Designing a minibinder against a HigA antidote protein

The starting design is a helical minibinder of 85 residues, modelled against a HigA family addiction module antidote protein from Synechococcus lacustris. All structures and binding outcomes here are computed, not measured.

Target sequence: MLLDAAGCLNDRSTTVITSRPPISPGEVLKEEFLDPLGINTYRLCKDTGLRATQVGEIIRGKRAITDETDALLCRYLGLSRGFWRRMQVGYDSRRKDRDLQRLEARVIPFKELLQQECQASERAGC

Starting design: MSGRIFRIFLERLKEGLREAAKNPDNPDAGERAWIRFYVLFAYALEDKEQRRELRRFLSESEFRRALRQVLSEEELEEILEALAA

Here is the predicted structure of the unmutated complex.
């Protein structure tokens, strides 16, 4: 229940903002965790074993957060496993939203297909 | 999550919500406020006292109204139920 609720709210971010570049997980890490907690990147790397170039690329939005990095950051910051991965998925999806909308338009929802089949059967003179 | 750290993030959420309220036409302010709420919510789910404190915070009309700029009433109700569990 608790993990599911966090997952539901994370998915919300993929549908709300369409007119501006989405905020990357690396920006969230830097601005909402490291800066307020007084953790510089040197300390983050020392305490987690992450490499400085890796952390820098994540913060600049140039590198995706993987399962390994998520696990280390979550343990370090006291978050449930998957927090950063879920945010990464939402970020990636929002960057491709126009392309995804085009792909979705090619698919008719199954319920609508059933309605069309039912209506066609009725017109055929059941 | 320590009580001191939770309070730091709670104060940042308050700041974000007030900024979003001042700038209702700026989607960046709304997105930042939502992110700060999401972070605090994720921590609160792991701690019964923090769930209770966050639920009490959401009962304040100033912050409830500001959150409604980025959350529907249905979404807010789901959050309150999750915090009550």
């Amino acid at each position: 229940m608790l993990l599911d609720a966090a997952g539901c709210l994370n998915d919300r971010s993929t549908t709300v903002i369409t007119s501006r570049p989405p905020i990357s997980p690396g920006e969230v890490l830097k601005e909402e965790f490291l800066d307020p907690l007084g953790i510089n990147t040197y300390r983050l790397c020392k305490d987690t074993g992450l490499r400085a170039t890796q952390v820098g690329e994540i913060i600049r939005g140039k590198r995706a957060i993987t399962d390994e990095t998520d696990a280390l950051l979550c343990r370090y910051l006291g978050l449930s496993r998957g927090f950063w991965r879920r945010m990464q998925v939402g970020y990636d999806s929002r960057r491709k939203d126009r392309d995804l909308q085009r792909l979705e338009a090619r698919v008719i929802p199954f319920k609508e297909l059933l309605q069309q089949e039912c209506q066609a059967s009725e017109r055929a003179g059941c | 999550m320590s009580g001191r750290i939770f309070r730091i993030f709670l104060e940042r959420l308050k700041e974000g919500l007030r900024e979003a309220a001042k700038n209702p036409d700026n989607p960046d302010a709304g997105e930042r406020a939502w992110i700060r709420f999401y972070v605090l919510f994720a921590y609160a789910l792991e701690d019964k006292e923090q769930r209770r404190e966050l639920r009490r915070f959401l009962s304040e009309s100033e912050f409830r109204r500001a959150l409604r700029q980025v959350l529907s009433e249905e979404e807010l109700e789901e959050i309150l139920e999750a915090l009550a569990a």

The binder's second helix supplies most of the interface. At one end, its Asp28, Glu31, Arg32 and Arg36 form salt bridges with the target. Its Ile35, Tyr38, Val39, Ala42 and Tyr43 cover a nonpolar surface that includes target Val28, Phe33, Leu79, Phe83 and Met87. The first helix adds contacts around target Leu37, and the fifth around target Leu9 and Arg12. Every mutation below is in the binder, and each candidate is built from the best design so far and compared with it.

1. Does Tyr38 to Ser, with Val70 to Ala, help or hurt? It is predicted to hurt. Tyr38 lies against target Ala6, Asn10, Phe83 and Met87, whereas the small serine only grazes target Leu9 and Phe83. Position 70, in the fourth helix, has little contact either way. Lost packing is a plausible cause, though the mutations are not separated.

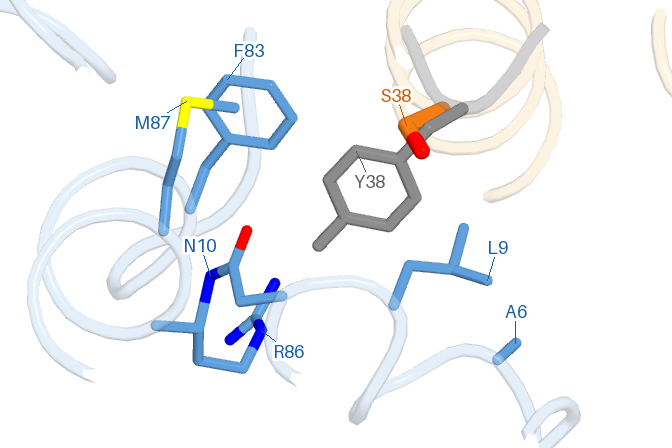
Tyr38 to Ser is shown with the old side chain gray, the new one orange and target residues, including Ala6, Asn10, Phe83 and Met87, blue. Throughout, dashed lines are the polar contacts of just the one model drawn; some don't hold up in repeat predictions, and the text doesn't count them.

2. If the starting design acquires Ala42 to Val and Leu71 to Val, which way does binding move? Sharply downward, the prediction says. Ala42 sits against target Phe83, while valine only brushes target Leu79. Loop position 71 hardly meets the target. A branched side chain may fit poorly at 42, or the loop change may disturb the binder's fold.

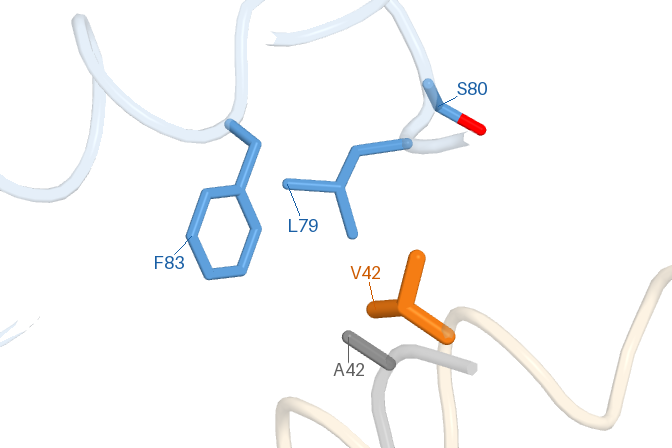
Ala42 to Val appears beside target Leu79, Ser80 and Phe83.

3. Is it true that Arg32 to Asn with Tyr43 to Gln weakens binding? Yes, the predicted loss is large, and the binder can no longer be placed reliably. Arg32 pairs with target Glu27, Glu31 and Glu32. Tyr43 rests on target Phe33, Gly78 and Leu79 and hydrogen bonds to the backbone of target Leu77. Losing either the charge or the ring could be responsible.

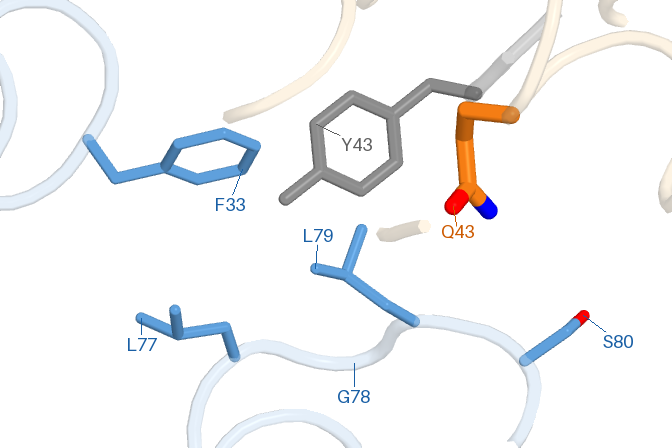
Tyr43 to Gln is drawn with target Phe33, Leu77, Gly78 and Leu79.

4. Would you expect Arg12 to Phe and Val70 to Tyr to loosen the binder's hold? Yes, the modelled hold loosens greatly, leaving no dependable pose. Binder Arg12, in the first helix, forms a salt bridge with target Glu32, bonds to the backbone of target Glu31 and touches target Pro36. Phenylalanine cannot make those polar contacts, though added bulk at 70 may also matter.

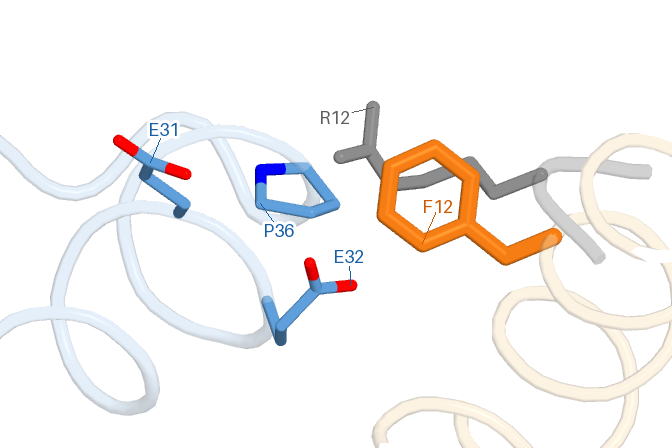
Arg12 to Phe is shown near target Glu31, Glu32 and Pro36.

5. Do Trp34 to Arg and Phe41 to Leu give a stronger binder or a weaker one? Neither, as predicted binding is about equal. Trp34's packing against target Leu9, Asn10 and Ser13 gives way to hydrogen bonds with the target backbone at Cys8 and Leu9. Position 41 moves from target Ala5, Ala6 and Leu9 to Leu3 and Ala5. The pose shifts, and gains seem to offset losses. The starting design stays.

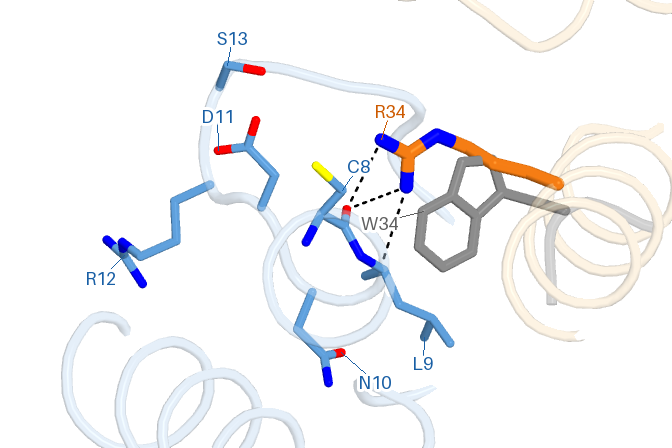
Trp34 to Arg appears alongside target Cys8 through Ser13.

6. Does Ala42 to Arg, with Tyr43 to Asp, help or hurt? It hurts badly in the prediction, and no trustworthy pose emerges. Both mutations put charges where the binder meets nonpolar target residues, Phe83 for position 42 and Phe33 and Leu79 for 43. Burying charge there is probably costly.

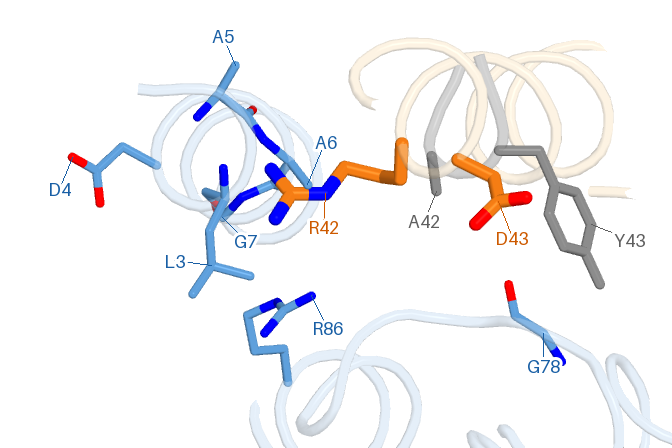
Ala42 to Arg and Tyr43 to Asp are laid onto the earlier pose, with target Leu3 through Gly7, Gly78 and Arg86.

7. Suppose the binder takes Pro27 to Ile and Tyr43 to Asp: where does binding go? Far down, by prediction, with the binder's placement uncertain. Pro27, early in the second helix, has no lasting target contact. Suspicion therefore falls on losing Tyr43's packing and hydrogen bond, although the proline could matter to the helix's shape.

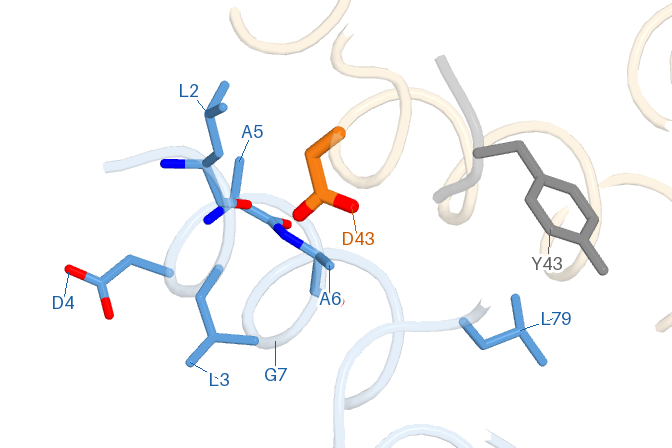
Tyr43 to Asp is laid onto the earlier pose, with target Leu2 through Gly7 and Leu79.

8. Should we believe that Pro27 to Trp with Tyr38 to Ser binds more poorly? Yes, it is predicted to bind far more poorly. Serine again gives up Tyr38's packing, and tryptophan only skims target Ser13 and Pro22. The pose shifts, and binder Glu31 loses its hydrogen bond to the backbone of target Ile23.

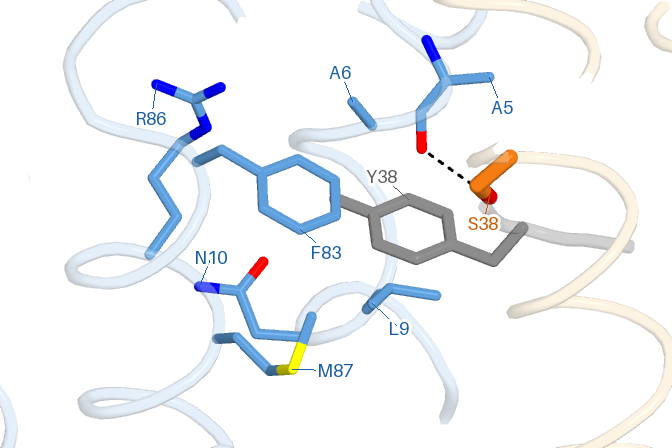
Tyr38 to Ser is drawn among target residues including Ala6, Leu9, Phe83 and Met87.

9. Would Tyr38 to Phe and Leu45 to Gln loosen the hold? No, the computed hold is about the same. Phenylalanine keeps contact with target Phe83 and Met87, suggesting that the hydroxyl is dispensable. Position 45 trades packing against target Leu2 for a hydrogen bond to the backbone of target Gly7. Neither mutation is kept.

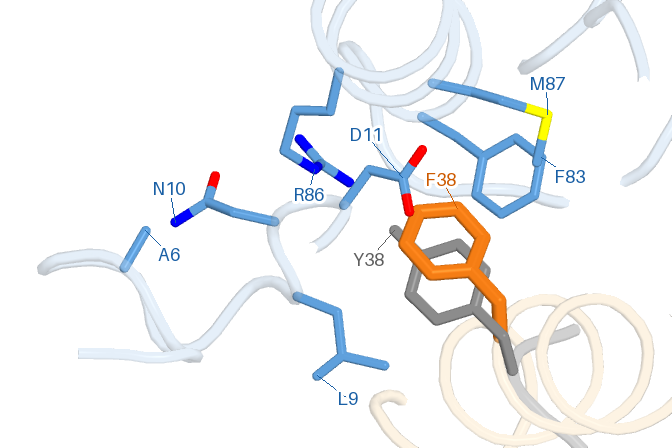
Tyr38 to Phe is shown with target residues including Leu9, Phe83 and Met87.

10. Which better describes the candidate with Phe37 to Trp and Val39 to Ile, stronger or weaker? Stronger, as predicted. Isoleucine keeps valine's contact with target Phe33 and also reaches target Glu32, while position 37 loses its faint touch on target Leu9. In the shifted pose, binder Tyr38 leaves target Ala6 and Asn10 and hydrogen bonds to target Arg86. Fuller packing at 39 may explain the gain, but is not tested alone. Both mutations are carried forward.

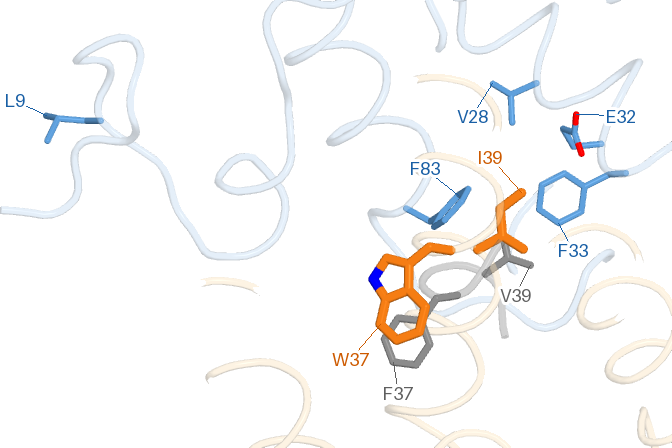
Val39 to Ile and Phe37 to Trp appear with target Leu9, Val28, Glu32, Phe33 and Phe83.

11. Does Phe9 to His, with Glu60 to Asp, help or hurt? Neither, in the prediction. In the first helix, histidine retains Phe9's contact with target Phe33 but not target Leu37, so a smaller ring seems tolerable. Loop position 60 stays off the interface. The best design so far is unchanged.

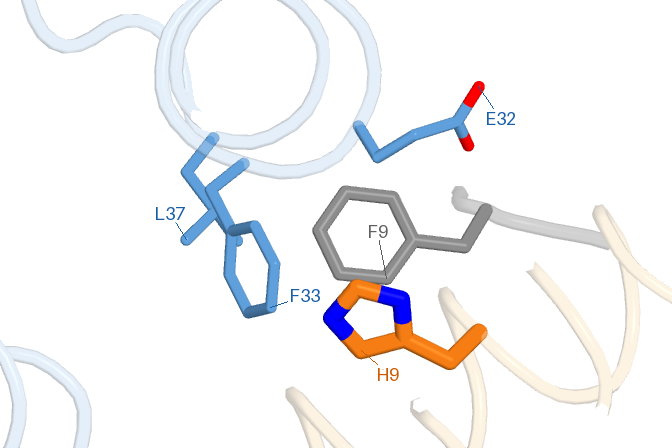
Phe9 to His is drawn beside target Glu32, Phe33 and Leu37.

12. If the best design so far acquires Phe9 to Trp and Arg36 to Lys, which way does binding move? Steeply down, by prediction. Tryptophan keeps Phe9's partners and adds packing and a backbone hydrogen bond at target Glu32, while lysine preserves Arg36's salt bridge to that residue. The pose shifts and binder Arg32 loses its own bridge there, but the contacts do not fully explain so large a drop.

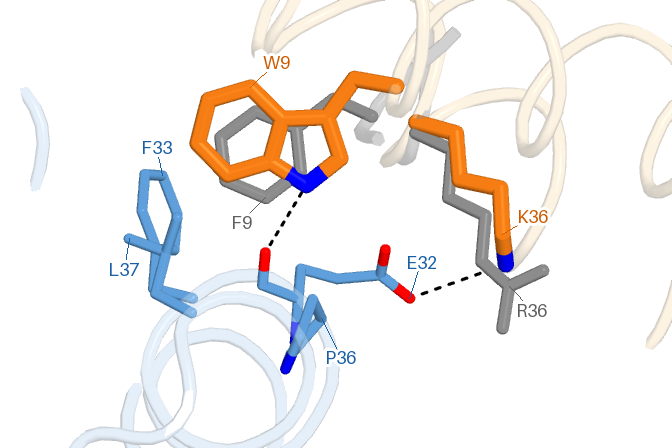
Phe9 to Trp and Arg36 to Lys are shown with target Glu32, Phe33, Pro36 and Leu37.

13. Is it true that Arg36 to Ala with Glu46 to Tyr weakens binding? Yes, predicted binding is much weaker, with no reliable pose. Alanine cannot form Arg36's salt bridge with target Glu32, and a bulky ring replaces the glutamate that hydrogen bonds to target Ser80. Either change could be to blame.

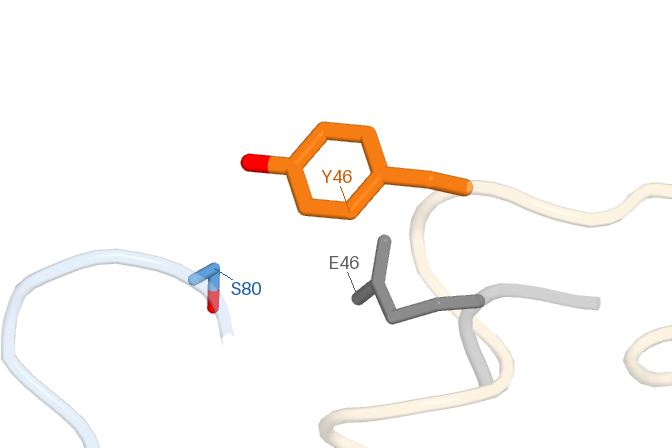
Glu46 to Tyr appears next to target Ser80.

14. Would you expect Trp34 to Ala and Tyr38 to Gln to loosen the hold? No, the modelled hold is comparable. Trp34 has no stable target contact in the best design so far, and alanine makes none. Glutamine only grazes target Phe83 and Met87 and loses the bond to target Arg86. The pose shifts, but the contacts leave this tolerance unexplained. Neither mutation is kept.

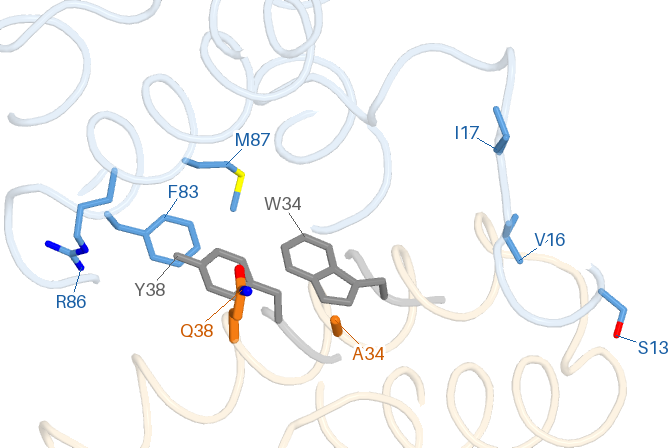
Tyr38 to Gln and Trp34 to Ala are drawn with target residues including Ser13, Phe83, Arg86 and Met87.

15. Do Tyr43 to Leu and Glu46 to Gln make a stronger binder or a weaker one? Neither, as computed binding is equivalent. Of Tyr43's partners, leucine keeps only target Leu79. Glutamine lies against target Leu79 and Ser80 and bonds to the backbone of target Gly78. A nonpolar residue at 43 may suffice with that support. The pair is not carried forward.

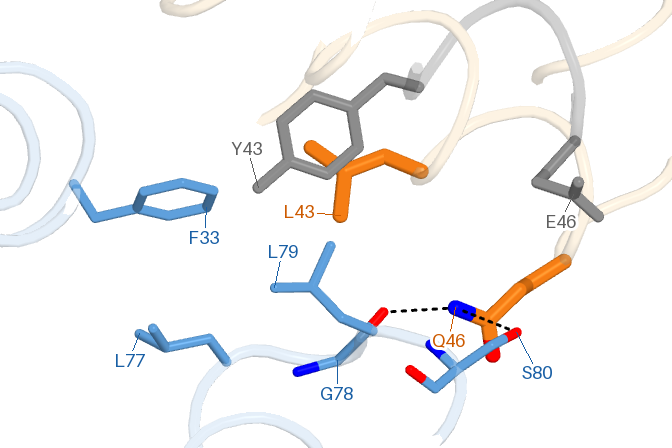
Tyr43 to Leu and Glu46 to Gln appear with target Phe33 and Leu77 through Ser80.

16. Does Tyr38 to Asn, with Glu46 to Gln, help or hurt? Neither is predicted, and the pair is set aside. As the pose shifts, position 38 leaves target Phe83, Arg86 and Met87 for target Leu9. Glutamine hydrogen bonds to target Ser80 and the backbone of target Gly78. In this background, a ring at 38 again seems optional.

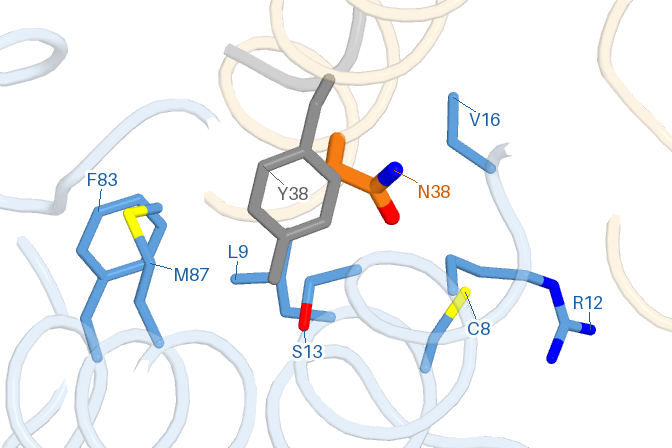
Tyr38 to Asn is shown among target residues including Leu9, Phe83 and Met87.

17. Suppose the binder takes Trp37 to Phe and Leu40 to Val: where does binding go? Upward, according to the prediction. Neither second-helix position has a lasting target contact before or after, so direct contacts do not explain the gain. The pose shifts, perhaps through altered packing within the binder. Both mutations are kept.

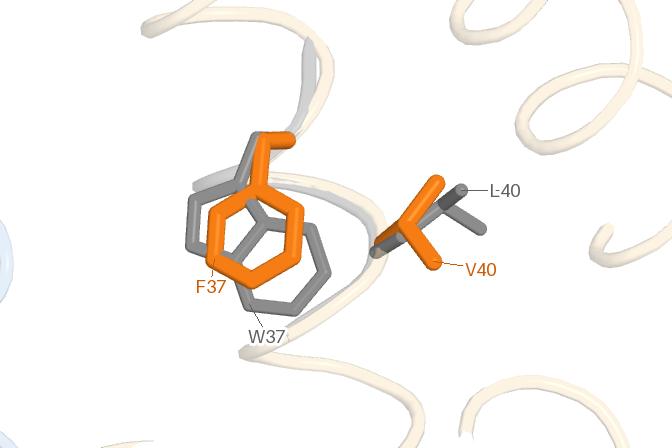
Trp37 to Phe and Leu40 to Val are shown with the old binder laid onto the new pose and no target residue near enough to draw.

Candidate 17 is the best design overall and is predicted to bind better than the start. With Phe37 restored, it differs from the start only by Val39 to Ile and Leu40 to Val.

Final design: MSGRIFRIFLERLKEGLREAAKNPDNPDAGERAWIRFYIVFAYALEDKEQRRELRRFLSESEFRRALRQVLSEEELEEILEALAA

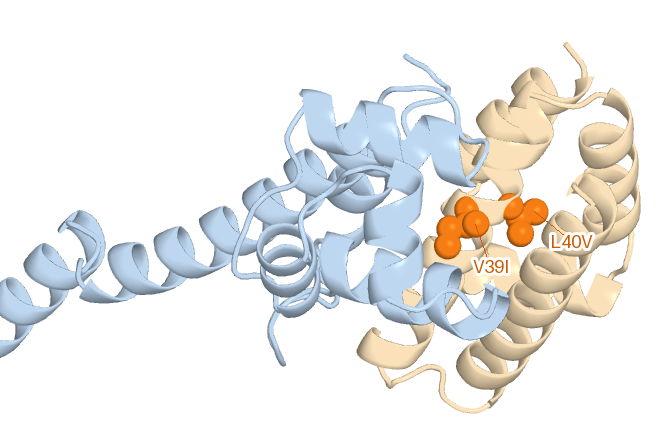
The final complex has the target pale blue, the binder pale orange and the side chains that differ from the start as orange spheres.

What does this target want from a binder? The predictions favor a helix that combines matched charges with nonpolar packing. Binder arginines at 12, 32 and 36 meet the acidic patch around target Glu32, and every candidate replacing one fares far worse, even with lysine at 36. Binder Asp28 and Glu31 pair with target Arg20 and Arg94, and Ile35 covers target Ile23 and Val28, though these positions are never varied.

Along target Phe33, Leu79 and Phe83, the predictions favor isoleucine at 39, a small alanine at 42 and tyrosine at 43, or leucine there alongside Gln46. Position 46 suits glutamate or glutamine beside target Ser80, and valine is favored at 40, off the interface. Positions 34, 41 and 45 tolerate change, as does 38 apart from the serine candidates. The predictions argue against charges at 42 or 43, extra bulk at 42, and replacing Pro27 or the interface arginines. Because all mutations come in pairs, each single-position preference remains an inference.